Nanobody variants against UPF0235 protein THC_0056

Target, UPF0235 protein THC_0056 from Thermodesulfobacteriota: MLLKVKVKPSSGRDEILVFKEPDYMEISLRAKPENNEANLALCKFLARVFEKSVDAIKIIQGKTSKRKVLSIEGLTEAELKERFSR

Starting nanobody, numbered sequentially along the chain: QVQLVESGGGLVQAGGSLRLSCAASGNIKDDYDAGWYRQTPGSQRELVATIEIRAGRSAGNTNYVDSVKGRFTISGDNAKNTVYLQMSSLKPEDTAVYYCNLLGEEKGSDTLKMYWGQGTQVTVSS

Modelled complex:
Amino acid sequence: MLLKVKVKPSSGRDEILVFKEPDYMEISLRAKPENNEANLALCKFLARVFEKSVDAIKIIQGKTSKRKVLSIEGLTEAELKERFSR
Amino acid sequence: QVQLVESGGGLVQAGGSLRLSCAASGNIKDDYDAGWYRQTPGSQRELVATIEIRAGRSAGNTNYVDSVKGRFTISGDNAKNTVYLQMSSLKPEDTAVYYCNLLGEEKGSDTLKMYWGQGTQVTVSS
């Protein structure tokens, strides 16, 4: 599925700040959004959260932007709603 | 409501050029990302190019897929709320439906939305 993500800087921890159905999240990251290390950190974080391989998570759009679109293989909008919409 | 309208597609000989335009209208915040995707039948949409639009600037960061680097140029005109894709040295492999894309927030909302145009056909003959 495609997930829209807005990345915010964090001084404390990596976390999901907001989920809005069906496919939007705000995520805070300790890594700065300006390089490939920050993008890798985002993908690793979401791989842990969604219980997916890092290879299943690709940044489709916004590699240099705070606004990102991620392709997440093997995840559905229904699974996302079940996990986060409570 | 935000709407995207593409234009500039058509039939062109290999080695030729086309300029695609995408006009955005509606209640969108001044800071957004825009891009072009393309799709052939039986395939997923492929990202072609992106541009970051910043309030008070005429140009933002650009990114391209490797297969079009050096041949395609994405640009924006903030005064016209329009994004362009200048395509040159066109190959038959560039034949596809081209879709404009906008990733941004509507005024009065903090939710990121992704908008699509209806697509414009580009056909490159050998």

All structures and effects on binding described here come from a prediction model, not from laboratory measurement.

1. Q: What does L112T in the nanobody's CDR3 do? A: It is predicted to improve binding and becomes the incumbent. Threonine lies against target Y24 and R67, as leucine did, while binder E105 gains a salt bridge to target R67 and binder D110 engages target K6. A smaller, polar side chain may suit these charged surroundings better.

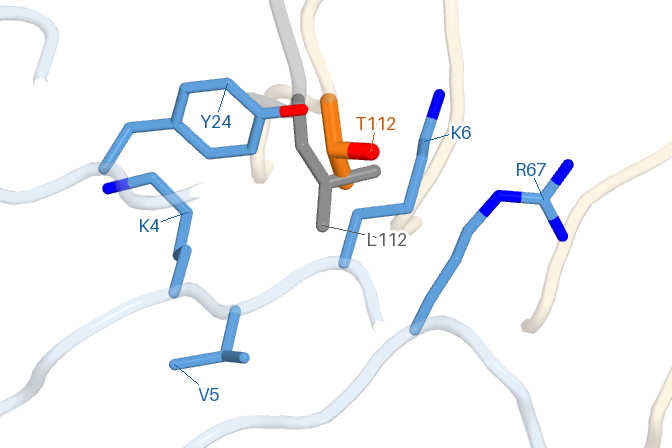
L112T beside target K4, V5, K6, Y24 and R67, with the old side chain gray, the new one orange and target residues blue. Here and below, any dashes link polar atoms that lie close in one sampled model; only those that persist from model to model count as bonds in the text.

2. Q: How do D33T in CDR1 and T111Q in CDR3 fare together? A: Computed binding goes up, and both are carried forward. Position 33 trades its bonds to target S65 and R67 for hydrogen bonds to target Q61 and packing against Q61 and G62. Position 111 gives up contact with target Y24 and a hydrogen bond to K20, which it now only grazes. Threonine's fit against the target strand is a plausible benefit, but neither replacement is tested alone.

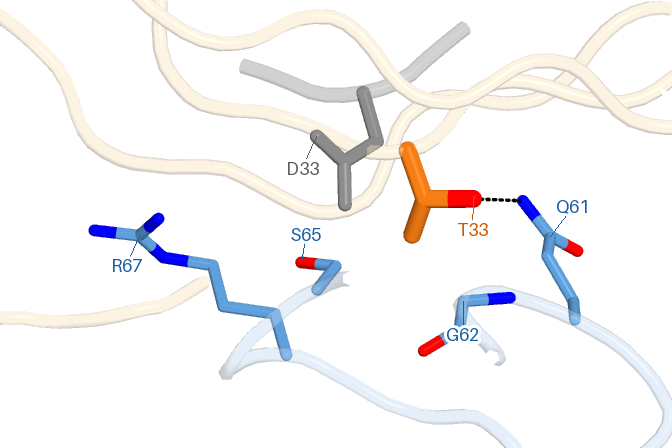
D33T with target Q61, G62, S65 and R67.

3. Q: What happens with R57Y in CDR2 and G104Y in CDR3? A: The variant is expected to be a much weaker binder and is dropped. Neither residue at 57 holds a steady contact, and both at 104 only brush target R67. Binder D31 loses its salt bridges to target K66 and R67, so the effect may be indirect.

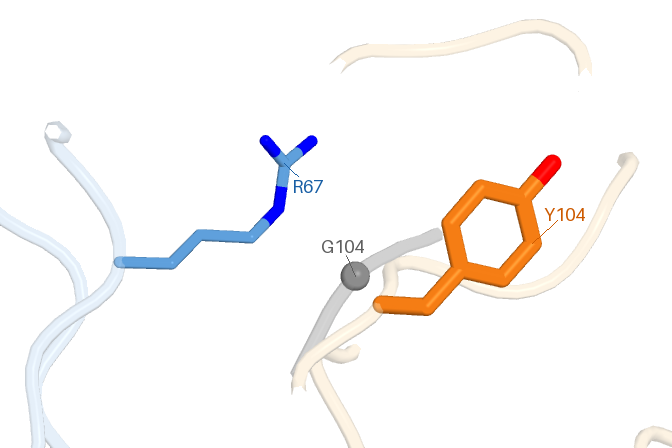
G104Y with target R67.

4. Q: What comes of E52D in CDR2? A: The modelled interface improves, making this the incumbent. Aspartate keeps the hydrogen bonds to target T64 and the backbone of K63 and T64, and now packs against G62 and S65 instead of G62 and T64. The shorter acid probably holds this target loop more snugly. Binder T33 also settles against target R67.

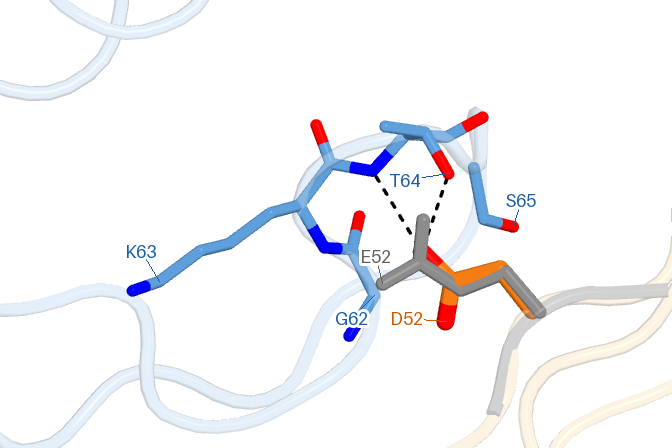
E52D with target G62, K63, T64 and S65.

5. Q: How does the pair G35N in CDR1 and R57N in CDR2 perform? A: It comes out far behind in the prediction. Glycine 35 lay at the edge of target Q61, whereas asparagine meets target K4 in a shifted pose, and binder T33 loses contacts with target Q61 and G62. Position 57 still has no stable partner. There may be no room for a side chain at 35, though the pair does not prove it.

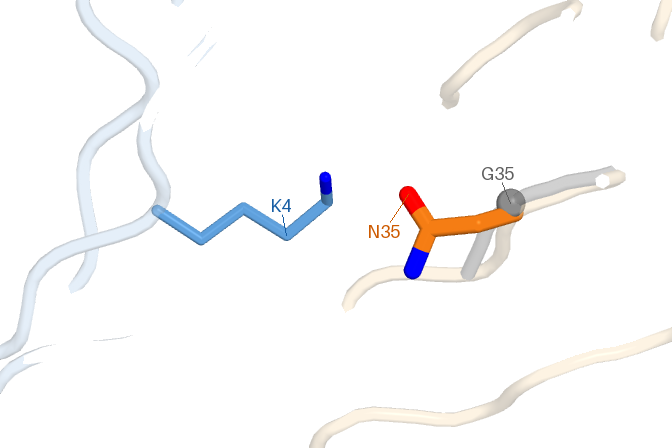
G35N with target K4, the old binder laid onto the new pose.

6. Q: What does G104Y in CDR3 do alone? A: It is predicted to impair binding. Glycine's faint contact with target R67 disappears, and tyrosine finds no lasting partner. Binder T33 leaves R67, and D31 again loses its salt bridges. Glycine may allow a loop shape that a bulky residue disturbs.

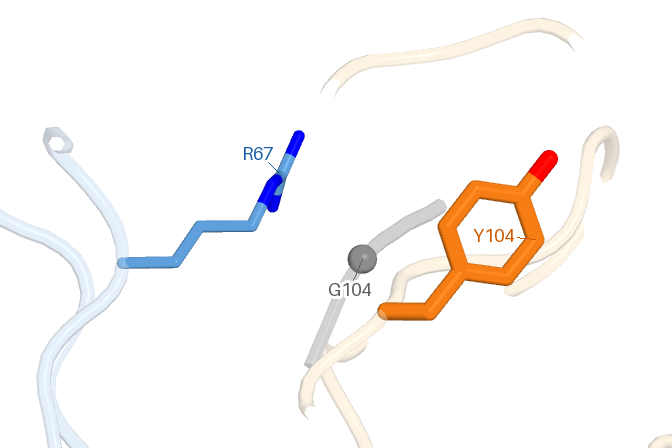
G104Y with target R67.

7. Q: What is the effect of L103Q in CDR3? A: Computed binding goes down sharply. Leucine rests against target K4, R67 and K68. Glutamine retains the first two contacts and hydrogen-bonds to the K68 backbone. Lysine and arginine have long hydrocarbon stems, and covering these with a nonpolar group seems to matter more than the added bond.

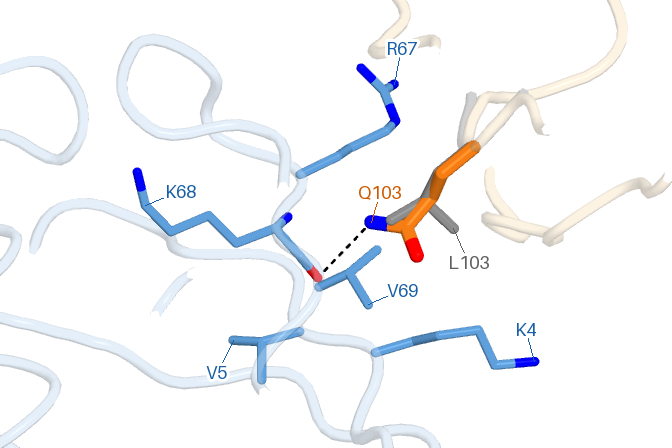
L103Q with target K4, V5, R67, K68 and V69.

8. Q: How does D31N in CDR1 compare? A: Predicted binding is about the same, so the incumbent stays. Asparagine keeps the backbone hydrogen bond to target R67 but forfeits the salt bridges to K66 and R67. Those bridges therefore appear dispensable, and their loss alone is unlikely to explain the G104Y results.

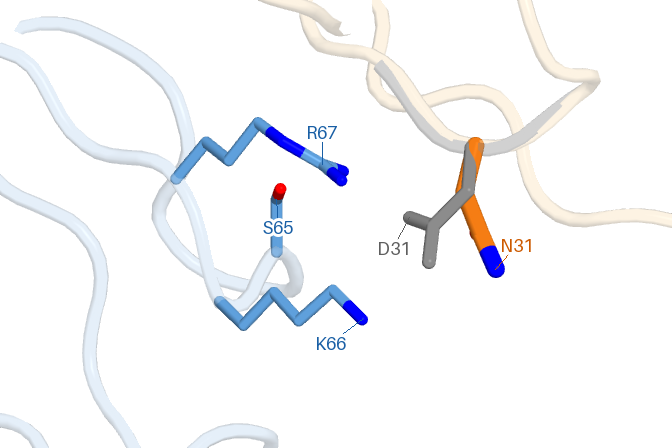
D31N with target S65, K66 and R67.

9. Q: What follows from T50S in CDR2? A: The variant comes out level in the prediction and is not kept. Serine sits against target Q61, as threonine did, and adds a hydrogen bond to the target's I60 backbone. Either small hydroxyl side chain seems to fit.

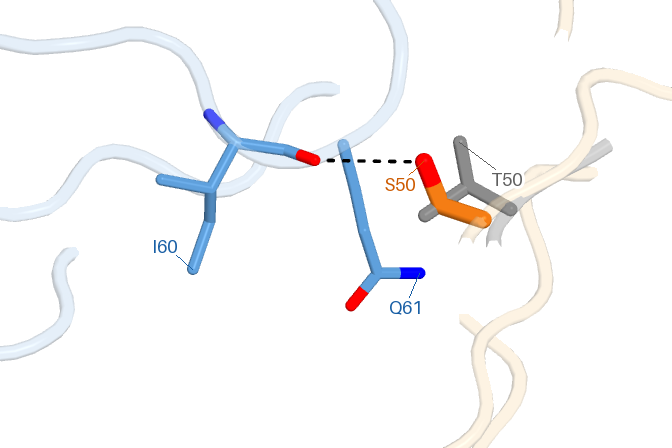
T50S with target I60 and Q61.

10. Q: What about E105W in CDR3? A: The modelled interface deteriorates badly. Glutamate forms salt bridges with target K6 and R67, while tryptophan scarcely reaches R67. Binder D31 and T33 lose contacts with R67 too. This positive patch appears to want an acid, although the ring's bulk could also be responsible.

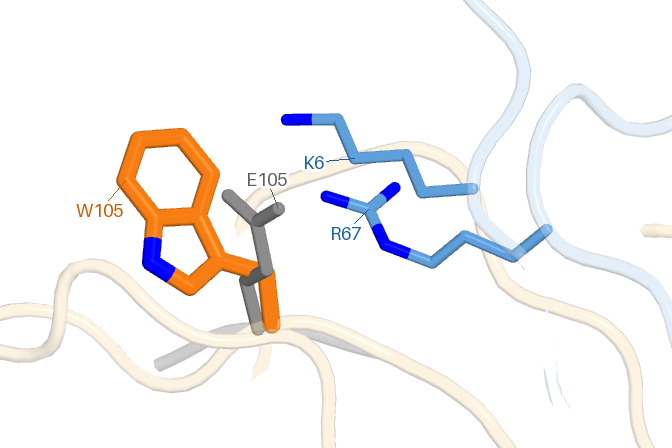
E105W with target K6 and R67.

11. Q: What does R54H in CDR2 bring? A: Computed binding hardly changes, and arginine is retained. Its salt bridge and packing with target E34 give way to histidine's hydrogen bonds and packing with target T64. One set of polar contacts apparently substitutes for the other.

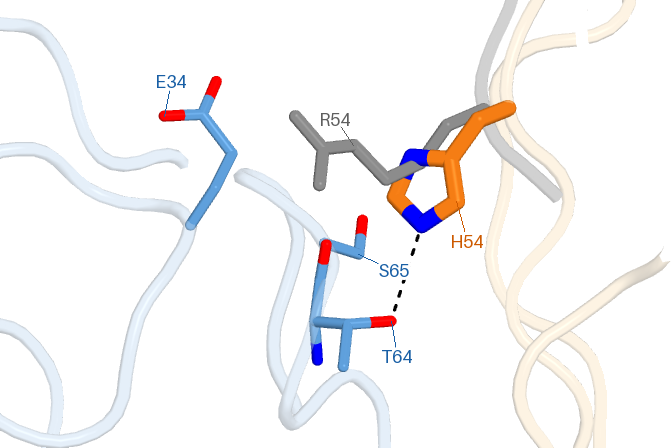
R54H with target E34, T64 and S65.

12. Q: How do Y32D and A34V, both in CDR1, turn out? A: A weaker binder is expected. Tyrosine's light touch on target S65 and R67 is lost, while valine, like alanine, only skims target Q61. Binder D31 moves its backbone hydrogen bond from target R67 to S65, and binder T33 loses R67. Either replacement could be unsettling the loop.

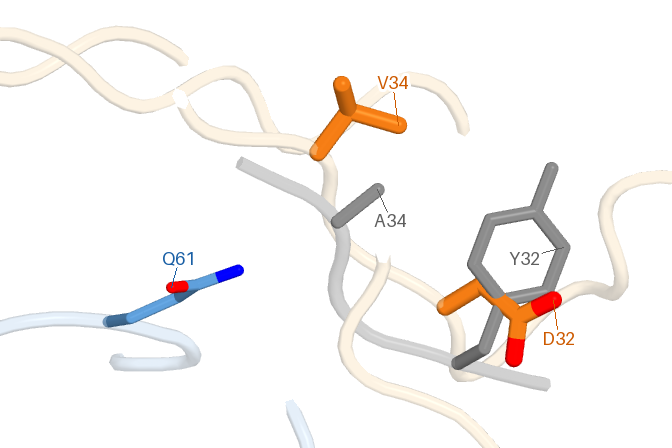
Y32D and A34V with target Q61.

13. Q: Where does L103F in CDR3 land? A: It draws even in the prediction, so leucine stays. Phenylalanine preserves the packing on target K4, R67 and K68 and extends it to V5 and Y24. Set beside L103Q, this suggests that nonpolar character matters here and extra size adds little.

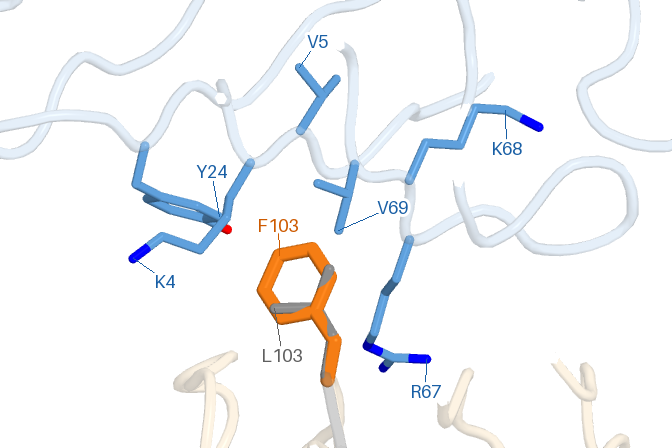
L103F with target K4, V5, Y24, R67, K68 and V69.

14. Q: What results from D31Y in CDR1 with R54Y in CDR2? A: Together they are predicted to impair binding severely. Position 31 loses target K66 and R67, position 54 loses target E34, and neither tyrosine finds a stable contact in the shifted pose. Each charge could be removed singly in earlier variants, so the cause may be ring bulk or losing both anchors at once.

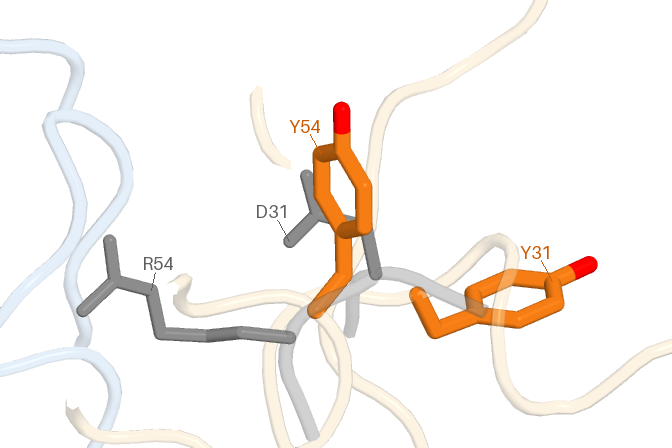
D31Y and R54Y, the old binder laid onto the new pose, with no target residue near enough to draw.

15. Q: How do T50R in CDR2 and D110A in CDR3 fare? A: The variant falls far behind in the prediction. Threonine lay against target Q61 and aspartate just reached target K6, but the new complex cannot be placed reliably, leaving its contacts unknown. Arginine may be too large for a site that accepts threonine and serine, though D110A could contribute.

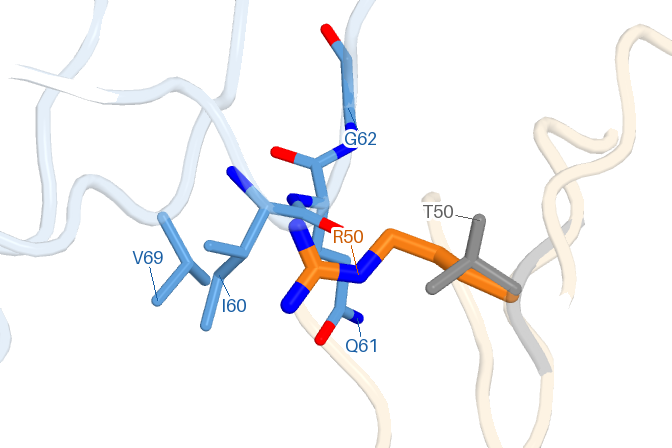
T50R with target I60, Q61, G62 and V69, the variant laid onto the earlier design's pose.

16. Q: What does R57H in CDR2 do? A: Predicted binding is essentially unchanged, and the incumbent stands. Neither side chain has a consistent target contact, which fits a position outside the working interface.

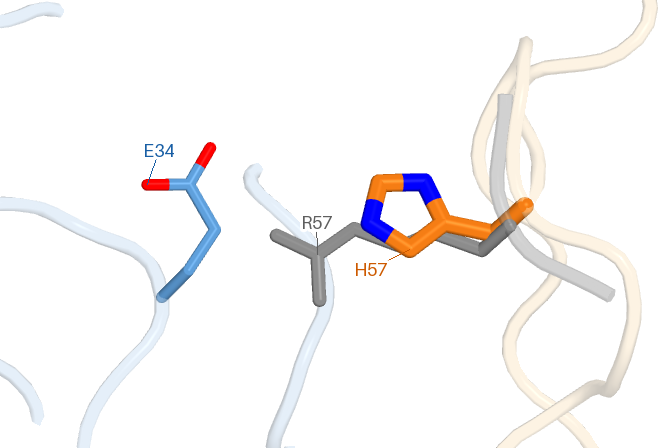
R57H with target E34.

17. Q: What happens with T112L in CDR3, restoring the starting residue? A: Computed binding drops steeply. Leucine still packs on target Y24 and R67 but cannot make the hydrogen bond to R67 that threonine has in the incumbent. Binder E105 also stops packing on R67. As in the first variant, the small polar residue seems the better partner for this arginine.

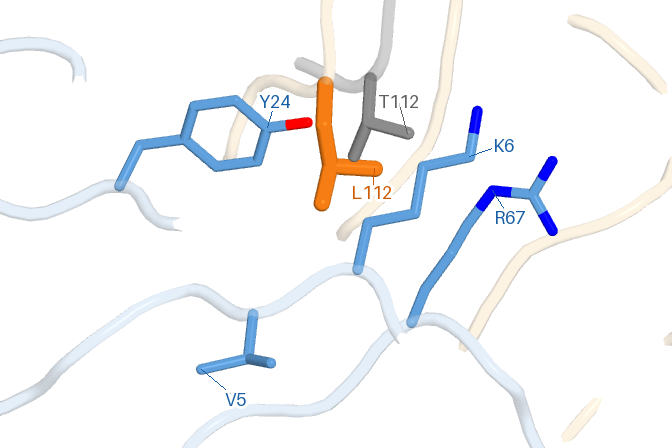
T112L with target V5, K6, Y24 and R67.

18. Q: What do D31E and Y32E in CDR1 yield? A: The modelled interface deteriorates. Glutamate 31 keeps both salt bridges, but its backbone hydrogen bond moves from target R67 to S65. Glutamate 32 loses tyrosine's slight contacts, and binder T33 loses several with target Q61, G62 and R67. Both variants with an acid at 32 fare worse, hinting that tyrosine supports the loop, but each carries a second replacement.

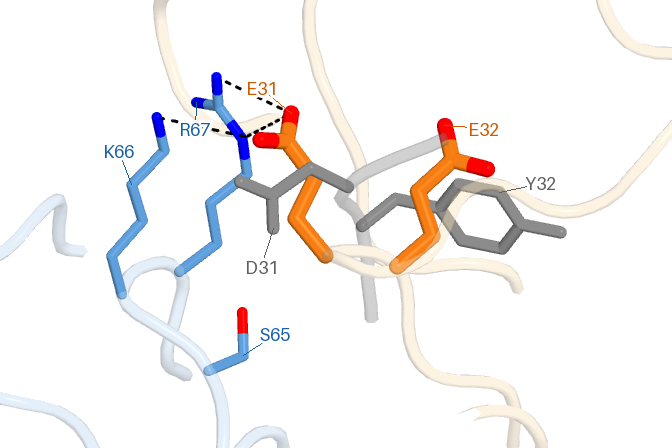
D31E and Y32E with target S65, K66 and R67.

19. Q: How do T33D in CDR1 and T112L in CDR3 perform together? A: The variant is expected to be a far weaker binder. Aspartate abandons target Q61 and G62 for a hydrogen bond to S65 and a salt bridge to R67, and leucine again lacks the hydrogen bond to R67. T112L alone was already very costly, so the share due to T33D is unclear.

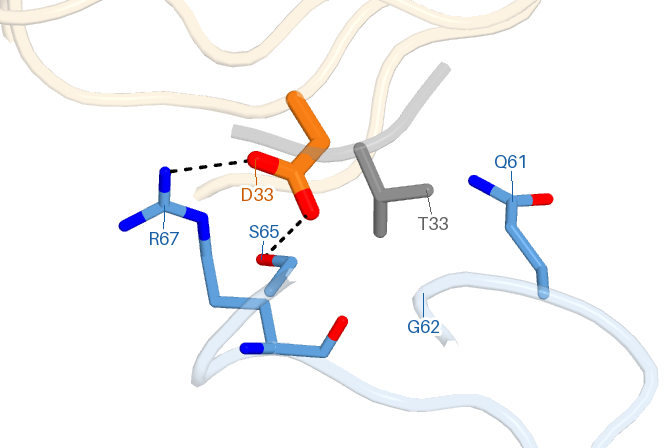
T33D with target Q61, G62, S65 and R67.

The best design is the fourth variant, carrying D33T, E52D, T111Q and L112T. It has a confidently modelled interface and is predicted to bind far better than the start.

Final nanobody: QVQLVESGGGLVQAGGSLRLSCAASGNIKDDYTAGWYRQTPGSQRELVATIDIRAGRSAGNTNYVDSVKGRFTISGDNAKNTVYLQMSSLKPEDTAVYYCNLLGEEKGSDQTKMYWGQGTQVTVSS

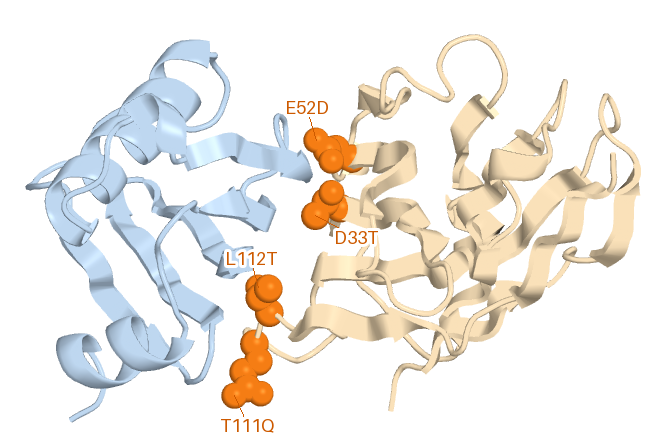
The final complex, with the target pale blue, the binder pale orange and side chains that differ from the start as orange spheres.

Against this target, the predictions favor a binder that surrounds target R67 and grips the stretch from Q61 to S65. In CDR3, they favor leucine or phenylalanine at 103 over target K4, R67 and K68, glutamate at 105 between target K6 and R67, and threonine at 112 against target Y24 and R67. Binder T33, Y37, N101 and threonine or serine at 50 meet target Q61, while a short acid at 52 holds the target's K63 and T64 backbone. Binder 31 accepts aspartate or asparagine, 54 arginine or histidine, and 57 makes no steady contact.

The predictions disfavor glutamine at binder 103, tyrosine at 104, tryptophan at 105 and leucine at 112. On the weaker evidence of paired replacements, they also argue against acids at 32, asparagine at 35, arginine at 50, and tyrosines at both 31 and 54.